# Fitting a minibinder to the strands of a heavy-metal-associated domain

The surface this binder covers is made mostly of strands. It runs from Lys8, Lys9, Ile10 and Ser12 across to Lys45, Ser46 and Glu48, with Thr43 and Leu44 in a neighboring loop and Asn73, Ala74 and Phe75 at the end of the chain. It belongs to a heavy-metal-associated domain-containing protein from the FCB group of bacteria.

Target sequence: MFSFGSKKKILSVEGMTCHHCEMTVEKALMEISAVKRAKANHTLKSVEVEYVGDLDLSQVRDKIEKAGYKFVNAF

Starting binder, a 90-residue helical minibinder: SPSDEIAATMILLVRNAVENDNDPEAVGDLLRNHARALVAEGVSVREFRRIIREVLRAARRRRSENARRLARVVRRIYREFRPEVAAQQQ

In silico complex, binder last:
């Protein structure tokens, strides 16, 4: 079921318009201890997040919005 | 390839949505962004149909009302974007 306990979510994020925006969001999410990798795509308006354990979506929202972007949903 | 990465993300998105009972409309909004990206990549109608069939398979992995509604959203996206895919195909 788990491959070394990692899981993936896809975040819907608005406001990213360039590669620098992607890097800013990725760095903000990497500050969350559960997050192992984050790959943002401004064209898809999404961020793929690989994490272990539980991912606290309130922390996710806080990091994204503090960075200046809008957290819409997680899937 | 870029189209393979887009397709893989669409499949993951739908698979997660079925598992978590996410709102099919919210999933659909994000899936439309991926469909637009496939159009921009120049995928053929045959490839687009193949990708949508794989995404539908992910939606149908469970027999719930939410999964059926998600499958309906995926089929609607196919009908919405197929003309655009066909128009850019030579």
């Amino acid at each position: 079921m788990f491959s070394f306990g990692s899981k993936k979510k896809i975040l819907s994020v608005e406001g990213m318009t360039c590669h620098h925006c992607e890097m800013t969001v990725e760095k903000a999410l990497m500050e969350i201890s559960a997050v192992k990798r984050a790959k943002a795509n401004h064209t898809l308006k999404s961020v793929e997040v690989e994490y272990v354990g539980d991912l606290d979506l309130s922390q996710v929202r806080d990091k994204i919005e503090k960075a200046g972007y809008k957290f819409v949903n997680a899937f | 390839s870029p189209s393979d990465e887009i397709a893989a993300t669409m499949i993951l998105l739908v698979r997660n949505a079925v598992e978590n009972d996410n709102d099919p409309e919210a999933v659909g909004d994000l899936l439309r962004n991926h469909a637009r990206a496939l159009v921009a990549e120049g995928v053929s109608v045959r490839e687009f149909r193949r990708i949508i069939r794989e995404v539908l398979r992910a939606a149908r992995r469970r027999r719930s009302e939410n999964a059926r509604r998600l499958a309906r959203v995926v089929r609607r996206i196919y009908r919405e974007f197929r003309p655009e895919v066909a128009a850019q195909q030579q």

The binder meets the target mainly through its first two helices and the loop between them. Each design below mutates the running best and is compared with it. All structures and outcomes are computed, and none has been checked by experiment.

## L13M, N33R and A37D

This variant brings a large loss in predicted affinity. Beforehand, binder Leu13 packs against the target's Ile10 and Phe75, binder Asn33 hydrogen-bonds to the backbone of target Leu44, and binder Ala37 grazes that same leucine. Afterward, the model cannot place the binder reliably. New charges beside a hydrophobic residue may be costly, but the three mutations cannot be separated.

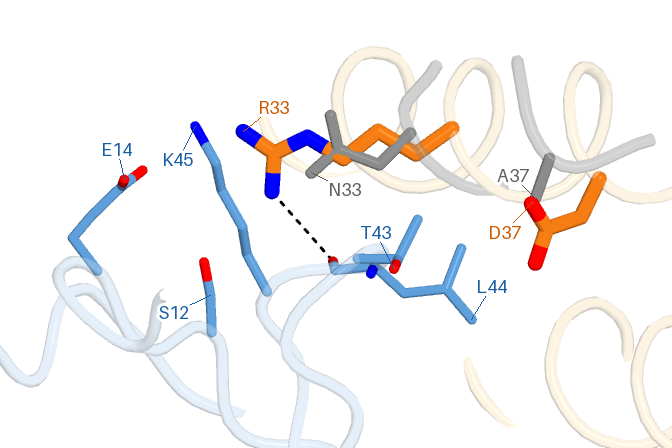
N33R and A37D near target Thr43, Leu44 and Lys45, with old side chains in gray, new ones in orange and target residues in blue. These views use one predicted model apiece and draw its polar contacts as dashes; the text counts only contacts that most of the models share.

## S3I, N16D and V27A

For predicted binding, this combination is very harmful. Binder Ser3 has no steady contact, Val27 rests on target Phe75, and Asn16 hydrogen-bonds to the backbone of target Lys8 and Phe75. The variant has no dependable docked structure. One suspect is aspartate, which lacks asparagine's ability to donate hydrogen bonds.

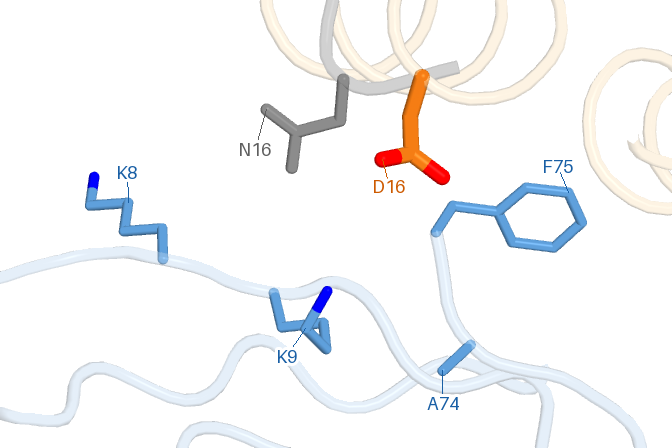
N16D beside target Lys8, Lys9, Ala74 and Phe75.

## L30I

Applied to the running best, L30I disfavors binding in the model. In helix 2, Leu30 touches the target's Ser12, Ser46 and Phe75, whereas isoleucine no longer reaches Ser46. The two side chains are the same size, so branching closer to the backbone probably makes a poorer fit.

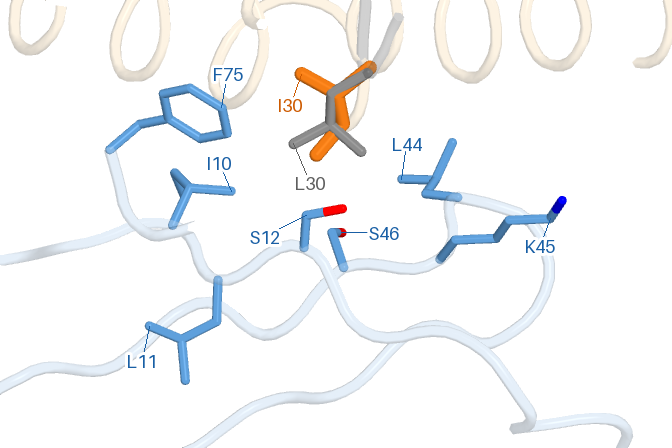
L30I among target Ser12, Ser46 and Phe75.

## N33T

The N33T variant gains predicted affinity and becomes the running best. Threonine gives up the hydrogen bond to the target's Leu44 backbone, but packs against both Leu44 and Lys45. Binder Ile6 also settles onto Leu44. Compact packing around this loop seems to be worth more than the lost bond.

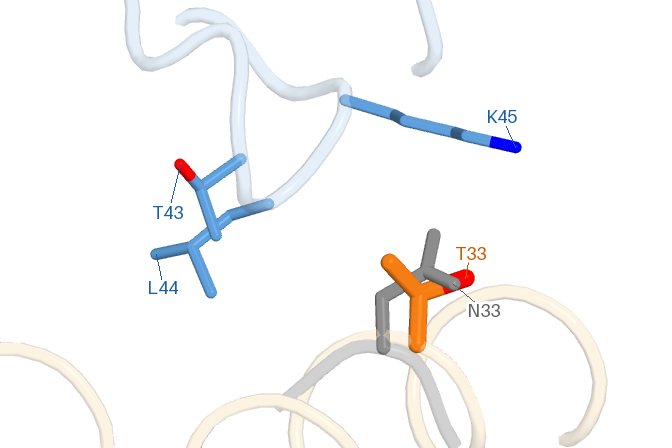
N33T next to target Thr43, Leu44 and Lys45.

## L13P

For modelled binding, L13P does a great deal of harm. Proline keeps leucine's contact with target Phe75 and adds Ile10, which binder Thr9 now touches too, while binder Leu30 leaves target Ser12. These shifts hardly explain so large a drop. A likelier cause is strain in helix 1, since proline cannot donate the backbone hydrogen bond a helix needs.

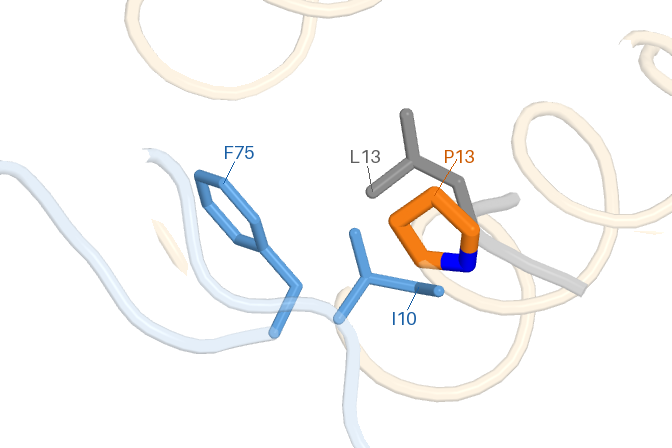
L13P with target Ile10 and Phe75.

## L13Y, V14A and N16E

Together, these mutations strongly disfavor predicted binding, leaving no trustworthy model of the complex. Binder Val14 has no lasting target contact, but Leu13 and Asn16 both lie against target Phe75. Tyrosine may crowd that ring, and glutamate cannot donate hydrogen bonds as asparagine does.

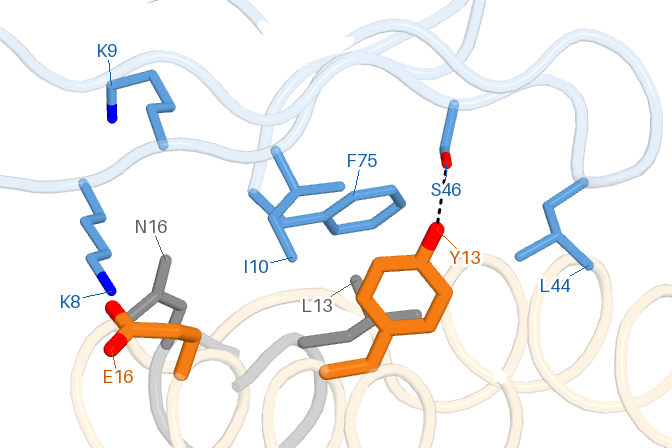
N16E and L13Y near target Lys8, Ile10 and Phe75.

## L13A, N22F and V27I

Predicted affinity falls for this variant. Binder Ala13 and Ile27 still touch target Phe75, and Ala13 and Thr9 pick up Ile10. In the binder's loop, however, Phe22 loses the contact Asn22 makes with Phe75. Binder Leu30 and Thr33 also slip off target Ser12 and Lys45, respectively, suggesting that the fit shifts across the interface.

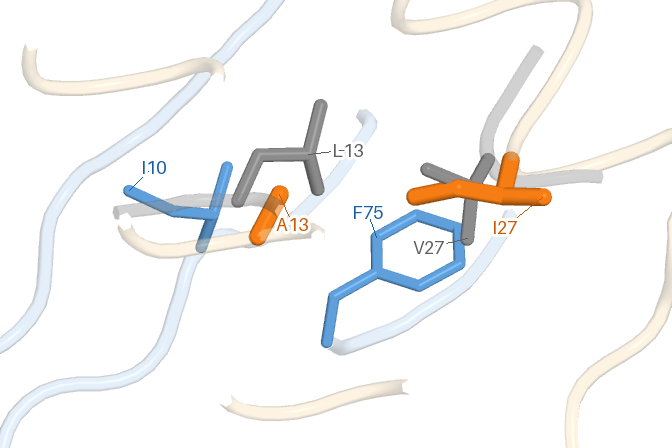
L13A and V27I with target Ile10 and Phe75.

## T9Q, A26Q and H34L

For predicted binding, this trio makes little difference, so the running best stays. Binder Thr9 only brushes target Ile10, while Gln9 packs against it and hydrogen-bonds to Ser46. Binder positions 26 and 34 keep their respective target partners, Phe75 and Leu44, but Leu30 loses Ser12. Gains and losses may cancel.

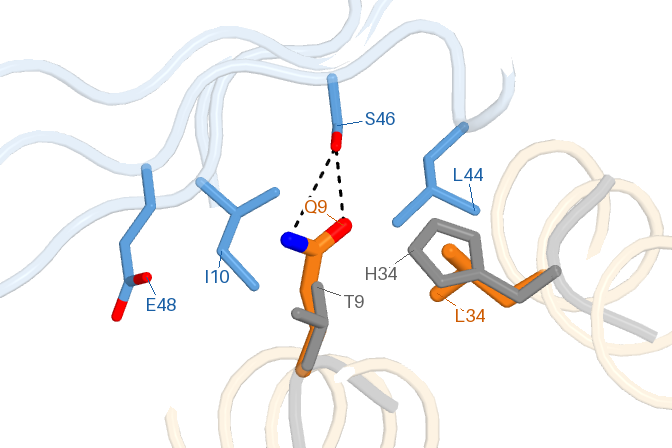
T9Q and H34L near target Ile10, Leu44 and Ser46.

## T9S, D21G and V27A

Applied to the running best, this set favors binding in the model, and all three mutations are carried forward alongside N33T. Binder Ser9 only skims target Ile10 and Leu44, position 21 stays out of contact, and Ala27 keeps valine's contact with Phe75. The new feature is a hydrogen bond from binder Asn22 to the backbone of target Ala74.

A smaller residue at 27 or a flexible glycine at 21 could let the loop settle closer, though neither is isolated here. V27A also appeared in the earlier loss with S3I and N16D, which points suspicion toward those companions.

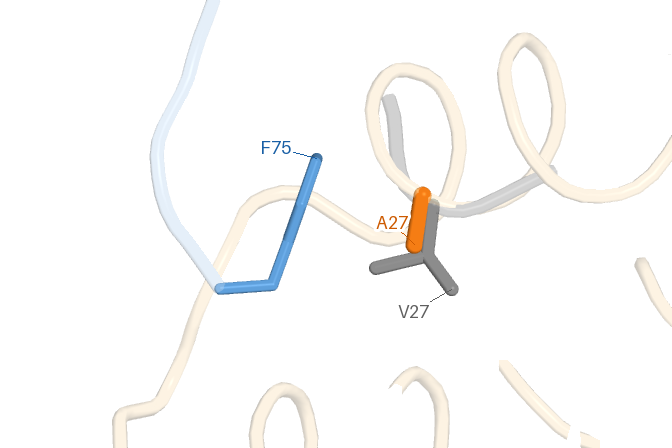
V27A against target Phe75.

## L13I

The L13I variant leaves predicted affinity about level and is not kept. Isoleucine retains leucine's contact with target Phe75 and adds Ile10. This spot in helix 1 apparently accepts either shape of medium-sized aliphatic side chain.

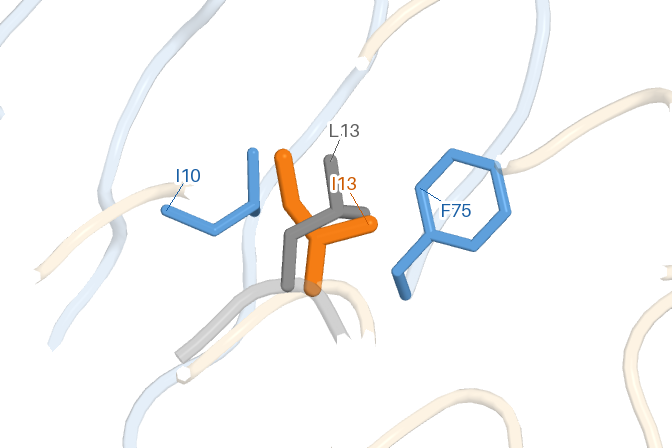
L13I beside target Ile10 and Phe75.

## S9F, N16Y and T33M

For expected binding, these mutations are severely damaging, and no convincing complex emerges. All three enlarge a binder side chain facing the target: Ser9 near Ile10, Asn16 at Lys8 and Phe75, and Thr33 on Leu44 and Lys45. Crowding is plausible, as is the loss of Asn16's backbone bonds.

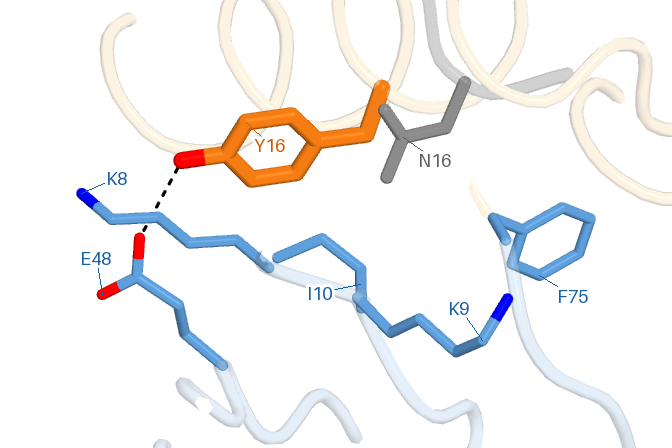
N16Y near target Lys8, Lys9 and Phe75.

## A37M

On the running best, A37M works against predicted binding. Alanine in helix 2 scarcely reaches the target's Thr43 and Leu44, whereas methionine packs on both. More contact is not automatically better, and the contacts alone do not explain this loss.

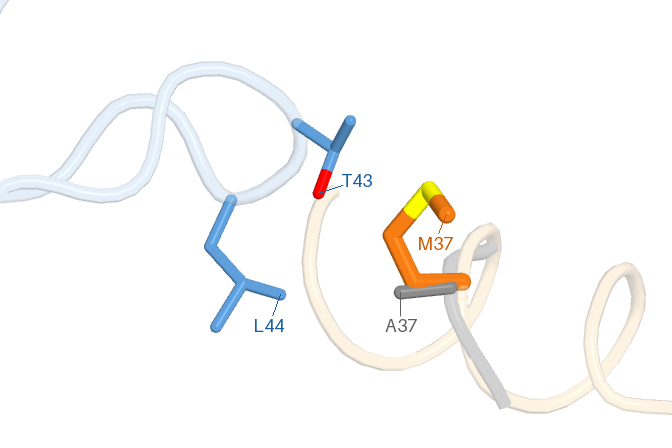
A37M beside target Thr43 and Leu44.

## I77V

Predicted affinity is essentially unchanged with I77V, and the running best stands. The position lies in the binder's helix 4, where neither side chain makes steady contact with the target.

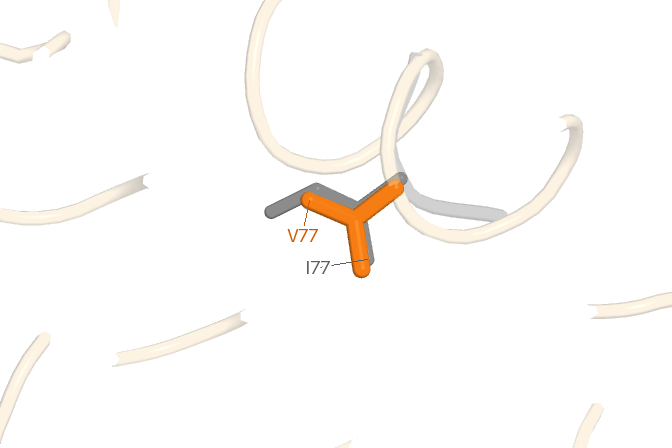
I77V, with no target residue close enough to draw.

## A27I

For modelled binding, A27I is harmful. Isoleucine still touches target Phe75, and binder Leu13 gains Ile10, but binder Asn22 loses its hydrogen bond to target Ala74. That bond is also absent with Val27, so extra bulk here may hold the loop away from the target.

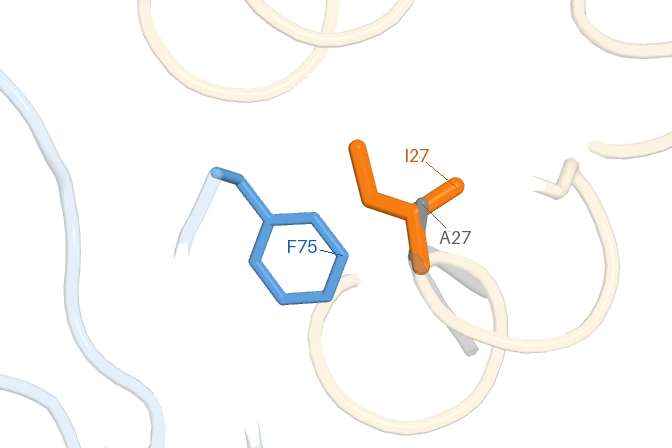
A27I against target Phe75.

## N22W

Applied to the running best, N22W sharply disfavors predicted binding. Tryptophan in the binder's loop still packs on target Phe75, but the hydrogen bond to the Ala74 backbone disappears. As with Phe22 earlier, an aromatic ring seems a poor substitute for a small amide.

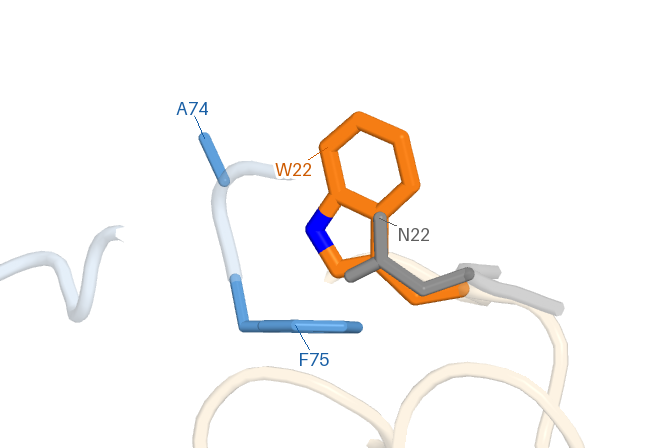
N22W beside target Ala74 and Phe75.

## L12F, N16L and N20K

This variant suffers a large drop in predicted affinity. Binder Phe12 keeps leucine's target partners, Lys8, Ile10 and Glu48, and Leu13 gains Ile10. Binder Leu16 packs on Lys9, Ile10 and Phe75 but cannot make asparagine's backbone bonds, and Asn22 loses its bond to Ala74.

Binder Lys20, replacing an asparagine that hardly touches the target, hydrogen-bonds to the Lys8 backbone but brings a positive charge close to Lys9. Lost bonds and repulsion could both contribute.

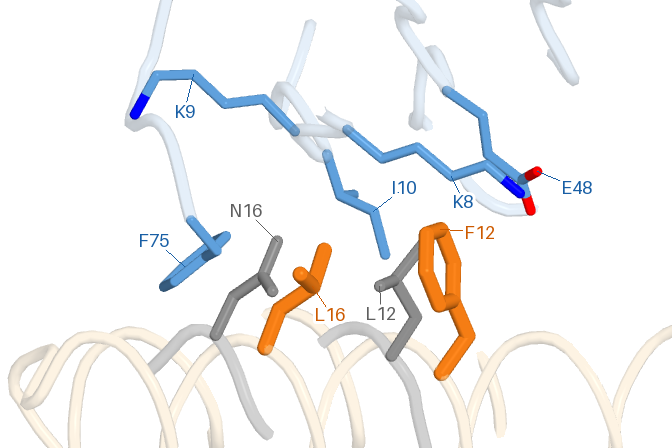
N16L and L12F with target Lys8, Lys9, Ile10, Glu48 and Phe75.

## I6M, L12N and A26E

For computed binding, this combination is very detrimental. Binder Met6 stays on target Leu44, and Glu26 stays on Phe75 while adding a hydrogen bond to Asn73. Binder Asn12, however, only grazes Ile10, where leucine spans Lys8, Ile10 and Glu48. Losing that hydrophobic cover is a likely cause, though it is not tested alone.

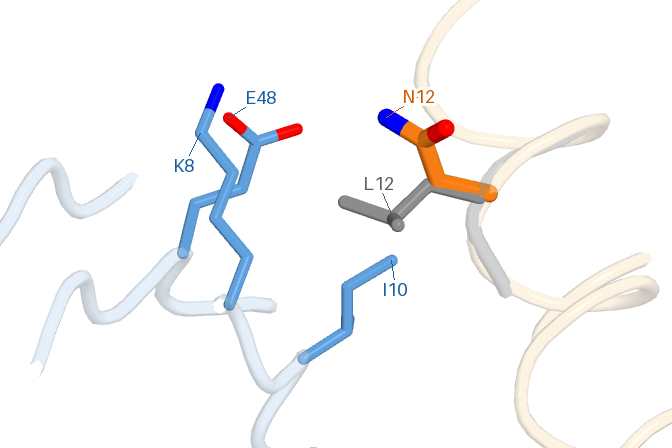
L12N near target Lys8, Ile10 and Glu48.

## The overall best design

The best design carries T9S, D21G, V27A and N33T. Its interface is modelled with confidence, and it is predicted to bind far better than the start.

Final sequence: SPSDEIAASMILLVRNAVENGNDPEAAGDLLRTHARALVAEGVSVREFRRIIREVLRAARRRRSENARRLARVVRRIYREFRPEVAAQQQ

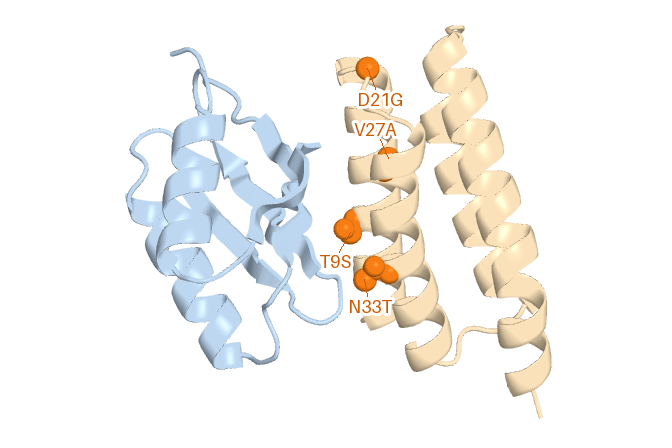
The final complex, with the target in pale blue, the binder in pale orange and side chains that differ from the start as orange spheres.

## What this target wants from a binder

The predictions favor surrounding target Phe75 with modest side chains: leucine or isoleucine at binder position 13, alanine at 27, and leucine at 30, which also reaches Ser12 and Ser46. Binder Leu12 covers target Ile10 and its neighbors, while Ile6, Thr33 and His34 gather around Leu44, with threonine preferred over asparagine at 33. Binder positions 26 and 34 appear more forgiving, tolerating glutamine and leucine in one combined design.

They also favor asparagines at binder positions 16 and 22, hydrogen-bonded to the target's backbone. Every design that replaces either one fares worse, although Asn16 is only ever changed alongside other residues.

The changes to avoid, according to these predictions, are proline at 13, tryptophan at 22, isoleucine at 27 or 30, and methionine at 37. A polar residue at 12 and a positive charge near target Lys9 are also suspect, on weaker evidence.